# Designing a nanobody against the dystonin CH domain

The nanobody covers an arginine-rich surface of the calponin-homology (CH) domain of human dystonin, where a loop methionine lies beside a helix bearing a phenylalanine and a histidine.

Target: KVQKKTFTKWINQHLMKVRKHVNDLYEDLRDGHNLISLLEVLSGDTLPREKGRMRFHRLQNVQIALDYLKRRQVKLVNIRNDDITDGNPKLTLGLIWTIILHFQ

Starting nanobody: EVQLVESGGGLVQPGGSLTLSCAASGFTLSDYNMAWYRQAPGKKRELVAAIDTGGNAEYMDSVKGRFTISRDNAKNSVYLQMNSLRAEDTAVYYCAREDPDYADVDSWGQGTLVTVSS

In silico complex, binder last:
Amino acid sequence: KVQKKTFTKWINQHLMKVRKHVNDLYEDLRDGHNLISLLEVLSGDTLPREKGRMRFHRLQNVQIALDYLKRRQVKLVNIRNDDITDGNPKLTLGLIWTIILHFQ
Amino acid sequence: EVQLVESGGGLVQPGGSLTLSCAASGFTLSDYNMAWYRQAPGKKRELVAAIDTGGNAEYMDSVKGRFTISRDNAKNSVYLQMNSLRAEDTAVYYCAREDPDYADVDSWGQGTLVTVSS
């Protein structure tokens, strides 16, 4: 959809600053690394991340990003880490929209 | 054909123990991360414990210290030792194989029921 392409372009404008790129929005945020990197670029903060490749580690990295947003007082309605790790299109778009609204 | 067959479930009193076994066939167990999931009635299936190819394990918080996942690659088997069982551990437990590239579960067993009840 148009929202997927627009959000992908917006994310990549920021991620290119750290030499990262999202090709498929619903697939490339699933491990949490690009999401953490996006938040680091947008905020100037440094966030922890897990290096392991198990689902446990991917869920934890997405949760790190969600918890950071909660600390920034961003309201996350019905978005769970497994929704992002599973590549749920509507909830992934909802998360990105929430981030755009907060940081623009 | 990939097969995962769970066994060892049953009825147990609170505070009791069970050992779940997962017999794997159709693939080389040592190449894959493995996990145990559970699903209680009316609840979403949730990741309980996972073990990577090097034997490093991770656990959900509510079972940490009570459950131990292990693998025996020579026997093509994965185990879940469950101690200090609680009523909230009642669920169908599933053995799962993770896709090494995406960490998606790409194979599930049929499940084994664990009931913790006095």
């Amino acid at each position: 959809k148009v929202q997927k392409k627009t959000f992908t372009k917006w994310i990549n404008q920021h991620l290119m600053k750290v030499r990262k790129h999202v090709n498929d929005l619903y697939e490339d945020l699933r491990d949490g690394h690009n999401l953490i990197s996006l938040l680091e670029v947008l905020s100037g903060d440094t966030l922890p991340r897990e290096k392991g490749r198990m689902r446990f580690h991917r869920l934890q990295n997405v949760q790190i990003a969600l918890d950071y947003l909660k600390r920034r007082q961003v309201k996350l309605v019905n978005i769970r880490n497994d929704d992002i790790t599973d590549g749920n299109p509507k909830l992934t778009l909802g998360l990105i929209w929430t981030i755009i609204l907060h940081f623009q | 054909e990939v097969q995962l067959v769970e066994s060892g479930g049953g009825l147990v009193q609170p505070g009791g123990s069970l050992t779940l076994s997962c017999a794997a066939s159709g693939f080389t167990l040592s190449d894959y991360n493995m996990a145990w999931y559970r699903q209680a009635p009316g609840k979403k299936r949730e990741l309980v414990a996972a073990i990577d190819t090097g034997g490093n394990a991770e656990y959900m918080d509510s079972v940490k210290g009570r459950f131990t996942i292990s693998r025996d690659n020579a026997k093509n088997s994965v185990y879940l030792q469950m101690n200090s069982l609680r009523a909230e551990d009642t669920a169908v437990y599933y053995c799962a194989r993770e896709d090494p590239d995406y960490a998606d579960v790409d194979s599930w067993g049929q499940g084994t029921l664990v009931t913790v009840s006095s």

Structures and binding changes alike come from a prediction model and its scoring of each interface, not from measurement. Numbering runs sequentially along each chain, without an antibody scheme, and residues belong to the nanobody unless assigned to the target. Each design is built from and compared with the current lead, initially the starting sequence.

## The binding loops and the target's arginines

What follows from N56H+D101I, where N56 in CDR2 grazes target M54 and D101 in CDR3 makes a backbone hydrogen bond to target R58?

Predicted affinity rises, and this becomes the current lead. Both contacts persist, and A103 gains packing against target M54. A backbone bond need not depend on the side chain, but neither mutation can be credited alone.

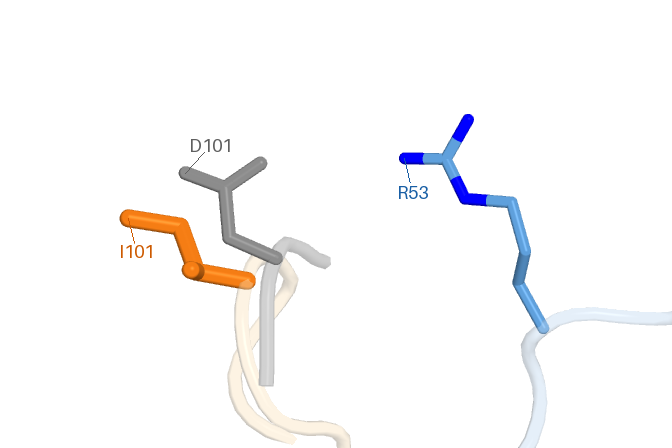
D101I near target R53, with the old side chain gray, the new one orange and the target blue. Throughout, dashed lines are the polar contacts of just the one model drawn; the text goes by what most predictions agree on, which may be fewer bonds.

What about N33D+A103T, when N33 in CDR1 rests on target M54 and A103 in CDR3 lies against target M54, R55 and R58?

The design is predicted to bind far more weakly. The model cannot place it reliably, so crowding by the branched threonine is only a possibility.

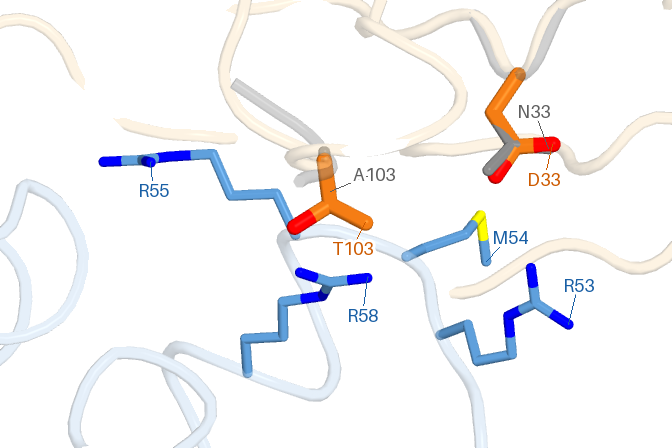
N33D+A103T overlaid on the lead's pose, with target R53, M54, R55 and R58.

How does Y102T fare, replacing a CDR3 tyrosine that leans on target R30 and bonds through its backbone to target R58?

It is expected to enhance affinity and is carried forward. Threonine keeps the backbone hydrogen bond, although I101 loses its own. The ring appears dispensable, but the contacts do not explain the gain.

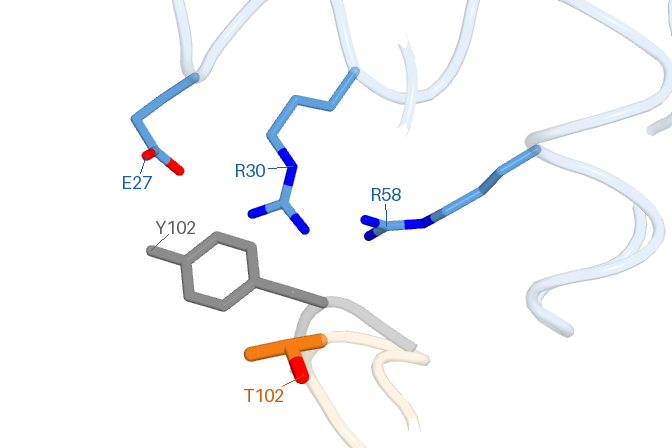
Y102T with target E27, R30 and R58.

What does T102I+D104G do, given T102's backbone bond to target R58 and D104's salt bridge to target R30?

Predicted affinity falls sharply, and no dependable pose emerges. Glycine cannot form the salt bridge and may loosen CDR3, though isoleucine could also contribute.

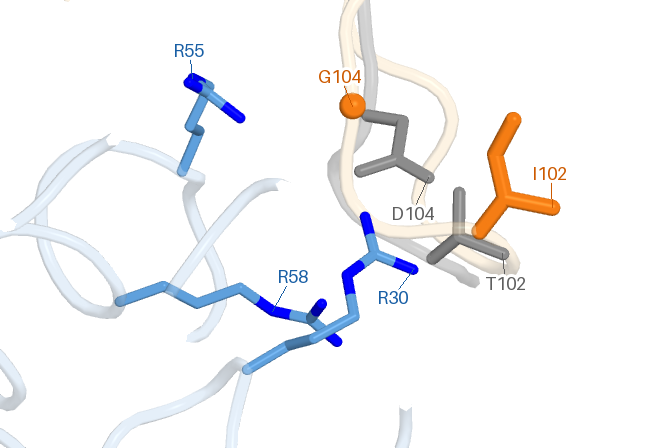
T102I+D104G overlaid on the lead's pose, with target R30, R55 and R58.

And H56Y+A103D, where H56 skims target M54 and A103 sits against target R55 and R58?

The pair is predicted to destabilize the complex greatly, leaving its geometry uncertain. An acid might seem suited to these arginines, but there may be too little room for it.

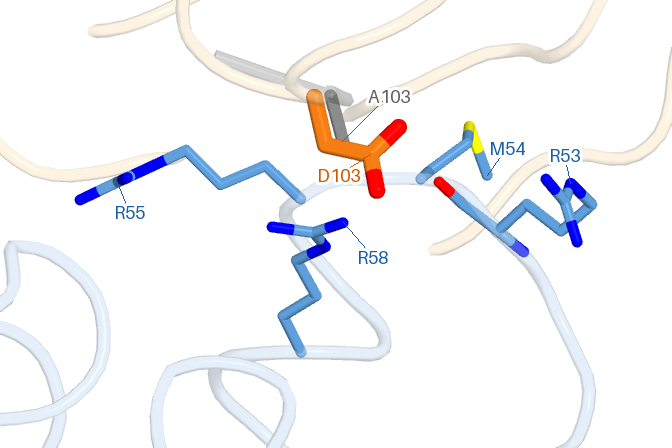
A103D overlaid on the lead's pose, with target R53, M54, R55 and R58.

## Around the target's methionine and phenylalanine

E58 in CDR2 contacts target M54, F56 and H57, hydrogen-bonding to the histidine, while A103 meets target R55 and R58. What comes of E58V+A103E?

This design is inferior by the score. E103 forms a salt bridge with target R58 and packs against target R53 in place of R55, while V58 loses target H57. The new charge pair apparently cannot offset those losses.

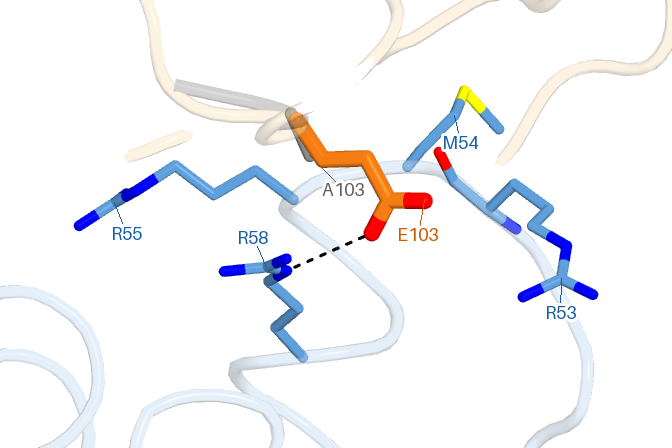
A103E with target R53, M54, R55 and R58.

What if E58P+E98D changes that same CDR2 glutamate along with E98 in CDR3, which lies against target M54 and R55 and hydrogen-bonds to the latter's backbone?

Predicted affinity falls. P58 retains target M54 and F56 but loses H57, and D98 hardly reaches target R55. D104 gains a salt bridge to target R55, while framework K44 loses one to target D82 and A50 parts from target M54. The two missing hydrogen bonds may contribute.

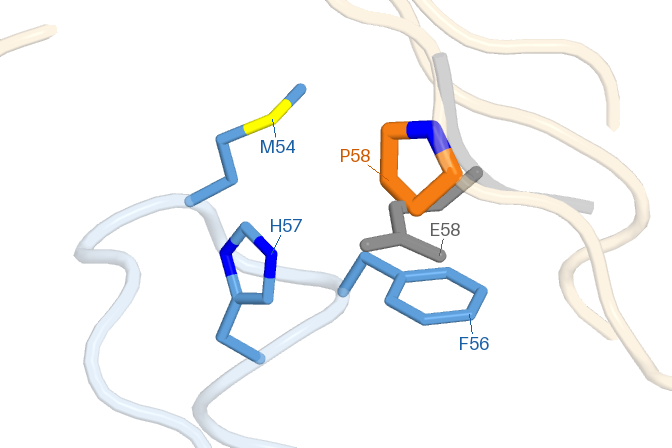
E58P with target M54, F56 and H57.

How does E58D alone compare, shortening the side chain that spans target M54, F56 and H57?

It is expected to reduce affinity greatly. Aspartate still touches target F56 and bonds to H57, but its packing against target M54 and H57 is gone. With charge unchanged, reach seems important, especially to the methionine, which valine and proline both still contact.

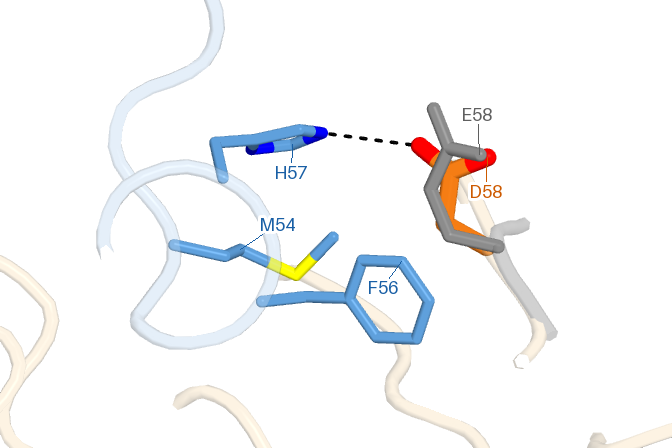
E58D with target M54, F56 and H57.

What happens with E98I+A103Q, where E98 bonds to the backbone of target R55 and A103 nestles against target R55 and R58?

The nanobody is predicted to bind much more weakly and has no trustworthy placement. Isoleucine's side chain cannot hydrogen-bond, and glutamine may be too bulky.

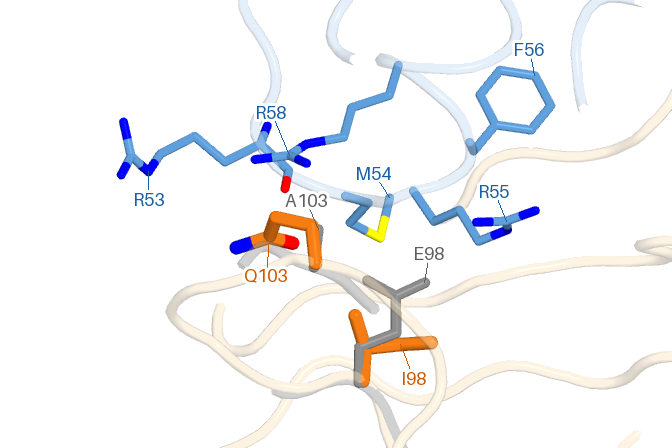
E98I+A103Q overlaid on the lead's pose, with target R53, M54, R55, F56 and R58.

Where does A50L+E98Q rank, given that A50 in CDR2 and E98 both touch target M54, and E98 also bonds to target R55?

It is far inferior by the score, with no reliable structure to inspect. Leucine may crowd the methionine, or position 98 may need its charge.

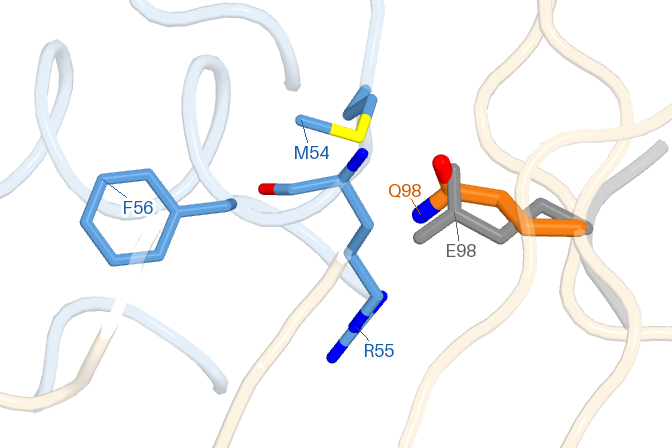
E98Q overlaid on the lead's pose, with target M54, R55 and F56.

## CDR3 and its neighboring loops

What is the effect of N33L+D104N, altering N33's contact with target M54 and D104's salt bridge to target R30?

Predicted affinity falls steeply, and the pose is unresolved. Like glycine earlier, asparagine removes the charge facing the arginine, a plausible cost that cannot be separated from N33L.

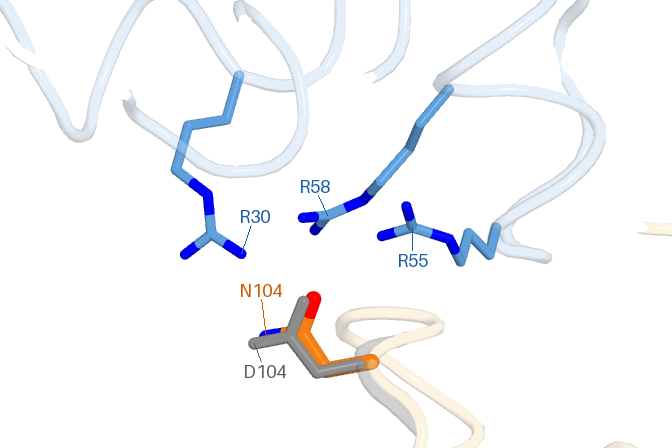
D104N overlaid on the lead's pose, with target R30, R55 and R58.

H56 only brushes target M54, as I101 does target R58. What do the larger rings of H56Y+I101W bring?

They are predicted to destabilize the complex severely. No convincing arrangement is found, but even lightly contacting positions may have limited room.

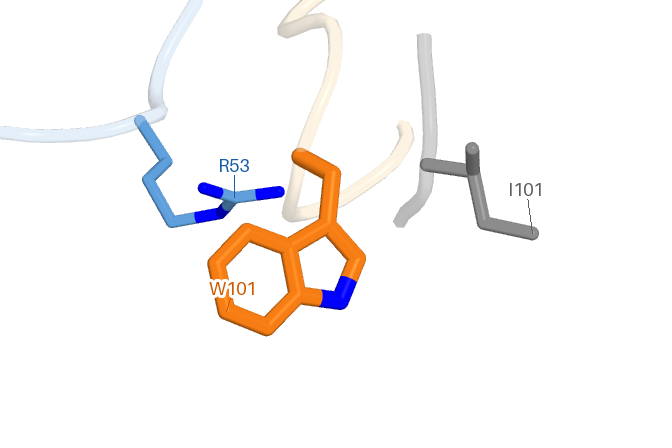
I101W overlaid on the lead's pose, with target R53.

How about I51L+A103V, with I51 in CDR2 grazing target M54 and A103 set against target R55 and R58?

This pair is expected to reduce affinity substantially and yields no clear pose. Every design that enlarges A103 ranks lower, suggesting a tight space, although each carries a second mutation.

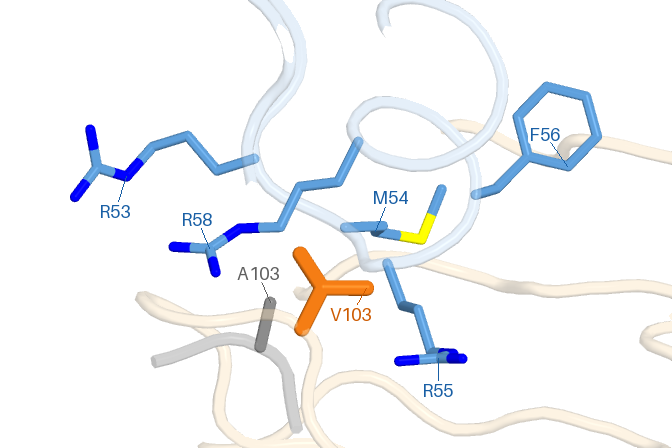
A103V overlaid on the lead's pose, with target R53, M54, R55, F56 and R58.

What does N33I+T102Y do, changing a residue beside target M54 and one whose backbone bonds to target R58?

The design is predicted to bind far more weakly, and its contacts cannot be assigned. Restoring tyrosine reverses a favorable mutation, and isoleucine may add a cost of its own.

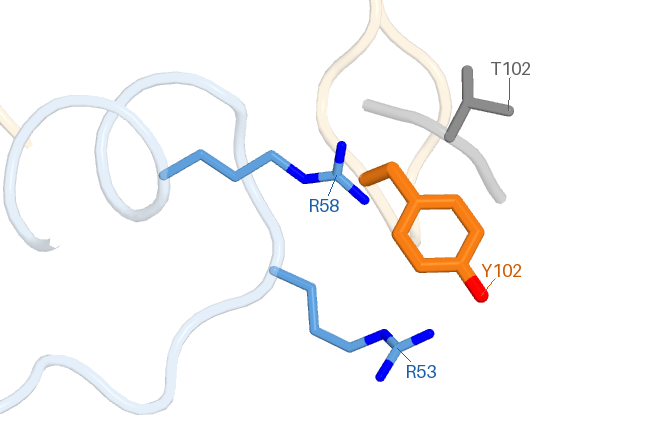
T102Y overlaid on the lead's pose, with target R53 and R58.

What follows from P100V+I101E in CDR3, where P100 has no consistent target contact and I101 just reaches target R58?

The design is predicted to bind more tightly and becomes the current lead. Neither position gains contacts, but framework M60 now meets target F56, and E58 stops packing against target H57 while keeping its hydrogen bond. Altered loop flexibility or negative charge near a basic surface could be responsible.

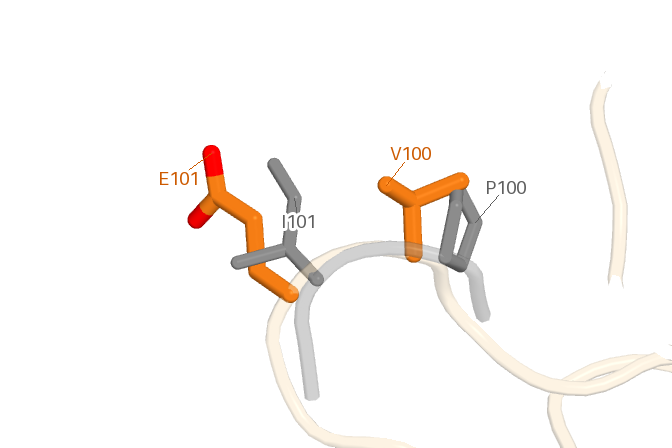
P100V+I101E, with no target residue close enough to be drawn.

How does N33M alone fare, replacing the asparagine that rests against target M54?

Predicted affinity falls a long way, with no settled pose. This isolates a cost at position 33. Together with the aspartate, leucine and isoleucine designs, it suggests a preference for a compact, neutral, polar side chain.

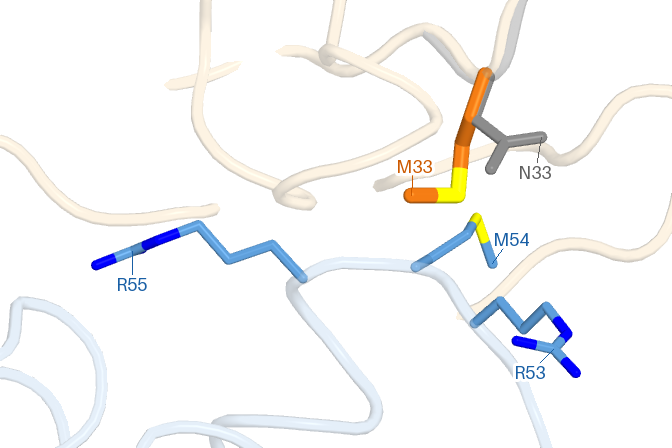
N33M overlaid on the lead's pose, with target R53, M54 and R55.

And I51Y+E58V, where I51 skims target M54 and E58 covers target M54 and F56 while bonding to target H57?

The pair is expected to reduce affinity. Y51 still makes little contact, V58 lacks the hydrogen bond, and M60 leaves target F56. These losses probably outweigh a new salt bridge from K44 to target D83.

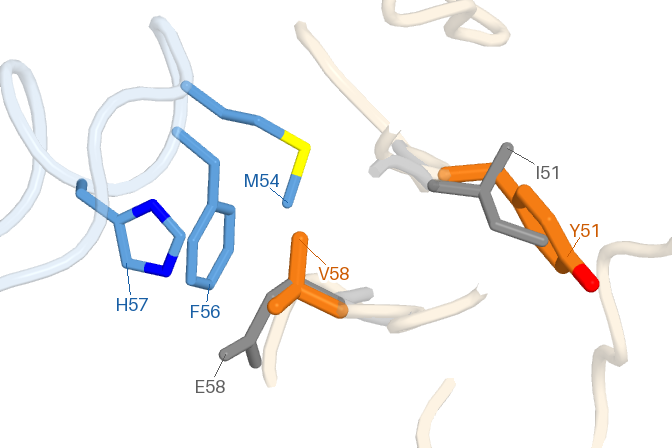
I51Y+E58V with target M54, F56 and H57.

## The interface as a whole

The best design of the series carries N56H+P100V+D101E+Y102T relative to the start. It is predicted to bind far more tightly than the starting nanobody, with a confidently modelled interface.

Its sequence: EVQLVESGGGLVQPGGSLTLSCAASGFTLSDYNMAWYRQAPGKKRELVAAIDTGGHAEYMDSVKGRFTISRDNAKNSVYLQMNSLRAEDTAVYYCAREDVETADVDSWGQGTLVTVSS

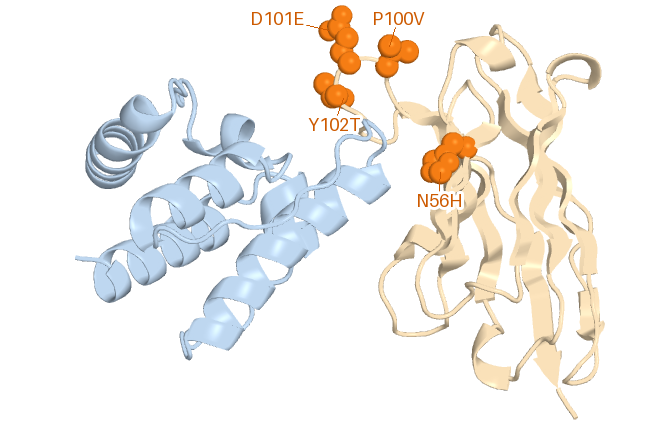
The final complex, with the target pale blue, the nanobody pale orange and side chains that differ from the start as orange spheres.

The predictions favor a binder that surrounds target M54 with N33, A50, D52, E58, E98 and A103, and covers target F56 with E58 and the hydrophobic framework residues L47 and M60. Glutamate appears to suit positions 58 and 98 because it is long enough both to pack and to hydrogen-bond, to target H57 and the target R55 backbone respectively.

Along the arginines, they favor a small alanine at 103, an acid at 104 facing target R30, and threonine over tyrosine at 102, whose backbone bonds to target R58. Positions 100 and 101 make little contact and accept valine and glutamate together.

The clearest things to avoid are shortening E58 to aspartate and putting methionine at 33. Paired mutations also argue, less directly, against other replacements of N33, enlarging A103, replacing E98, neutralizing D104, and placing bulky aromatics at 56 and 101.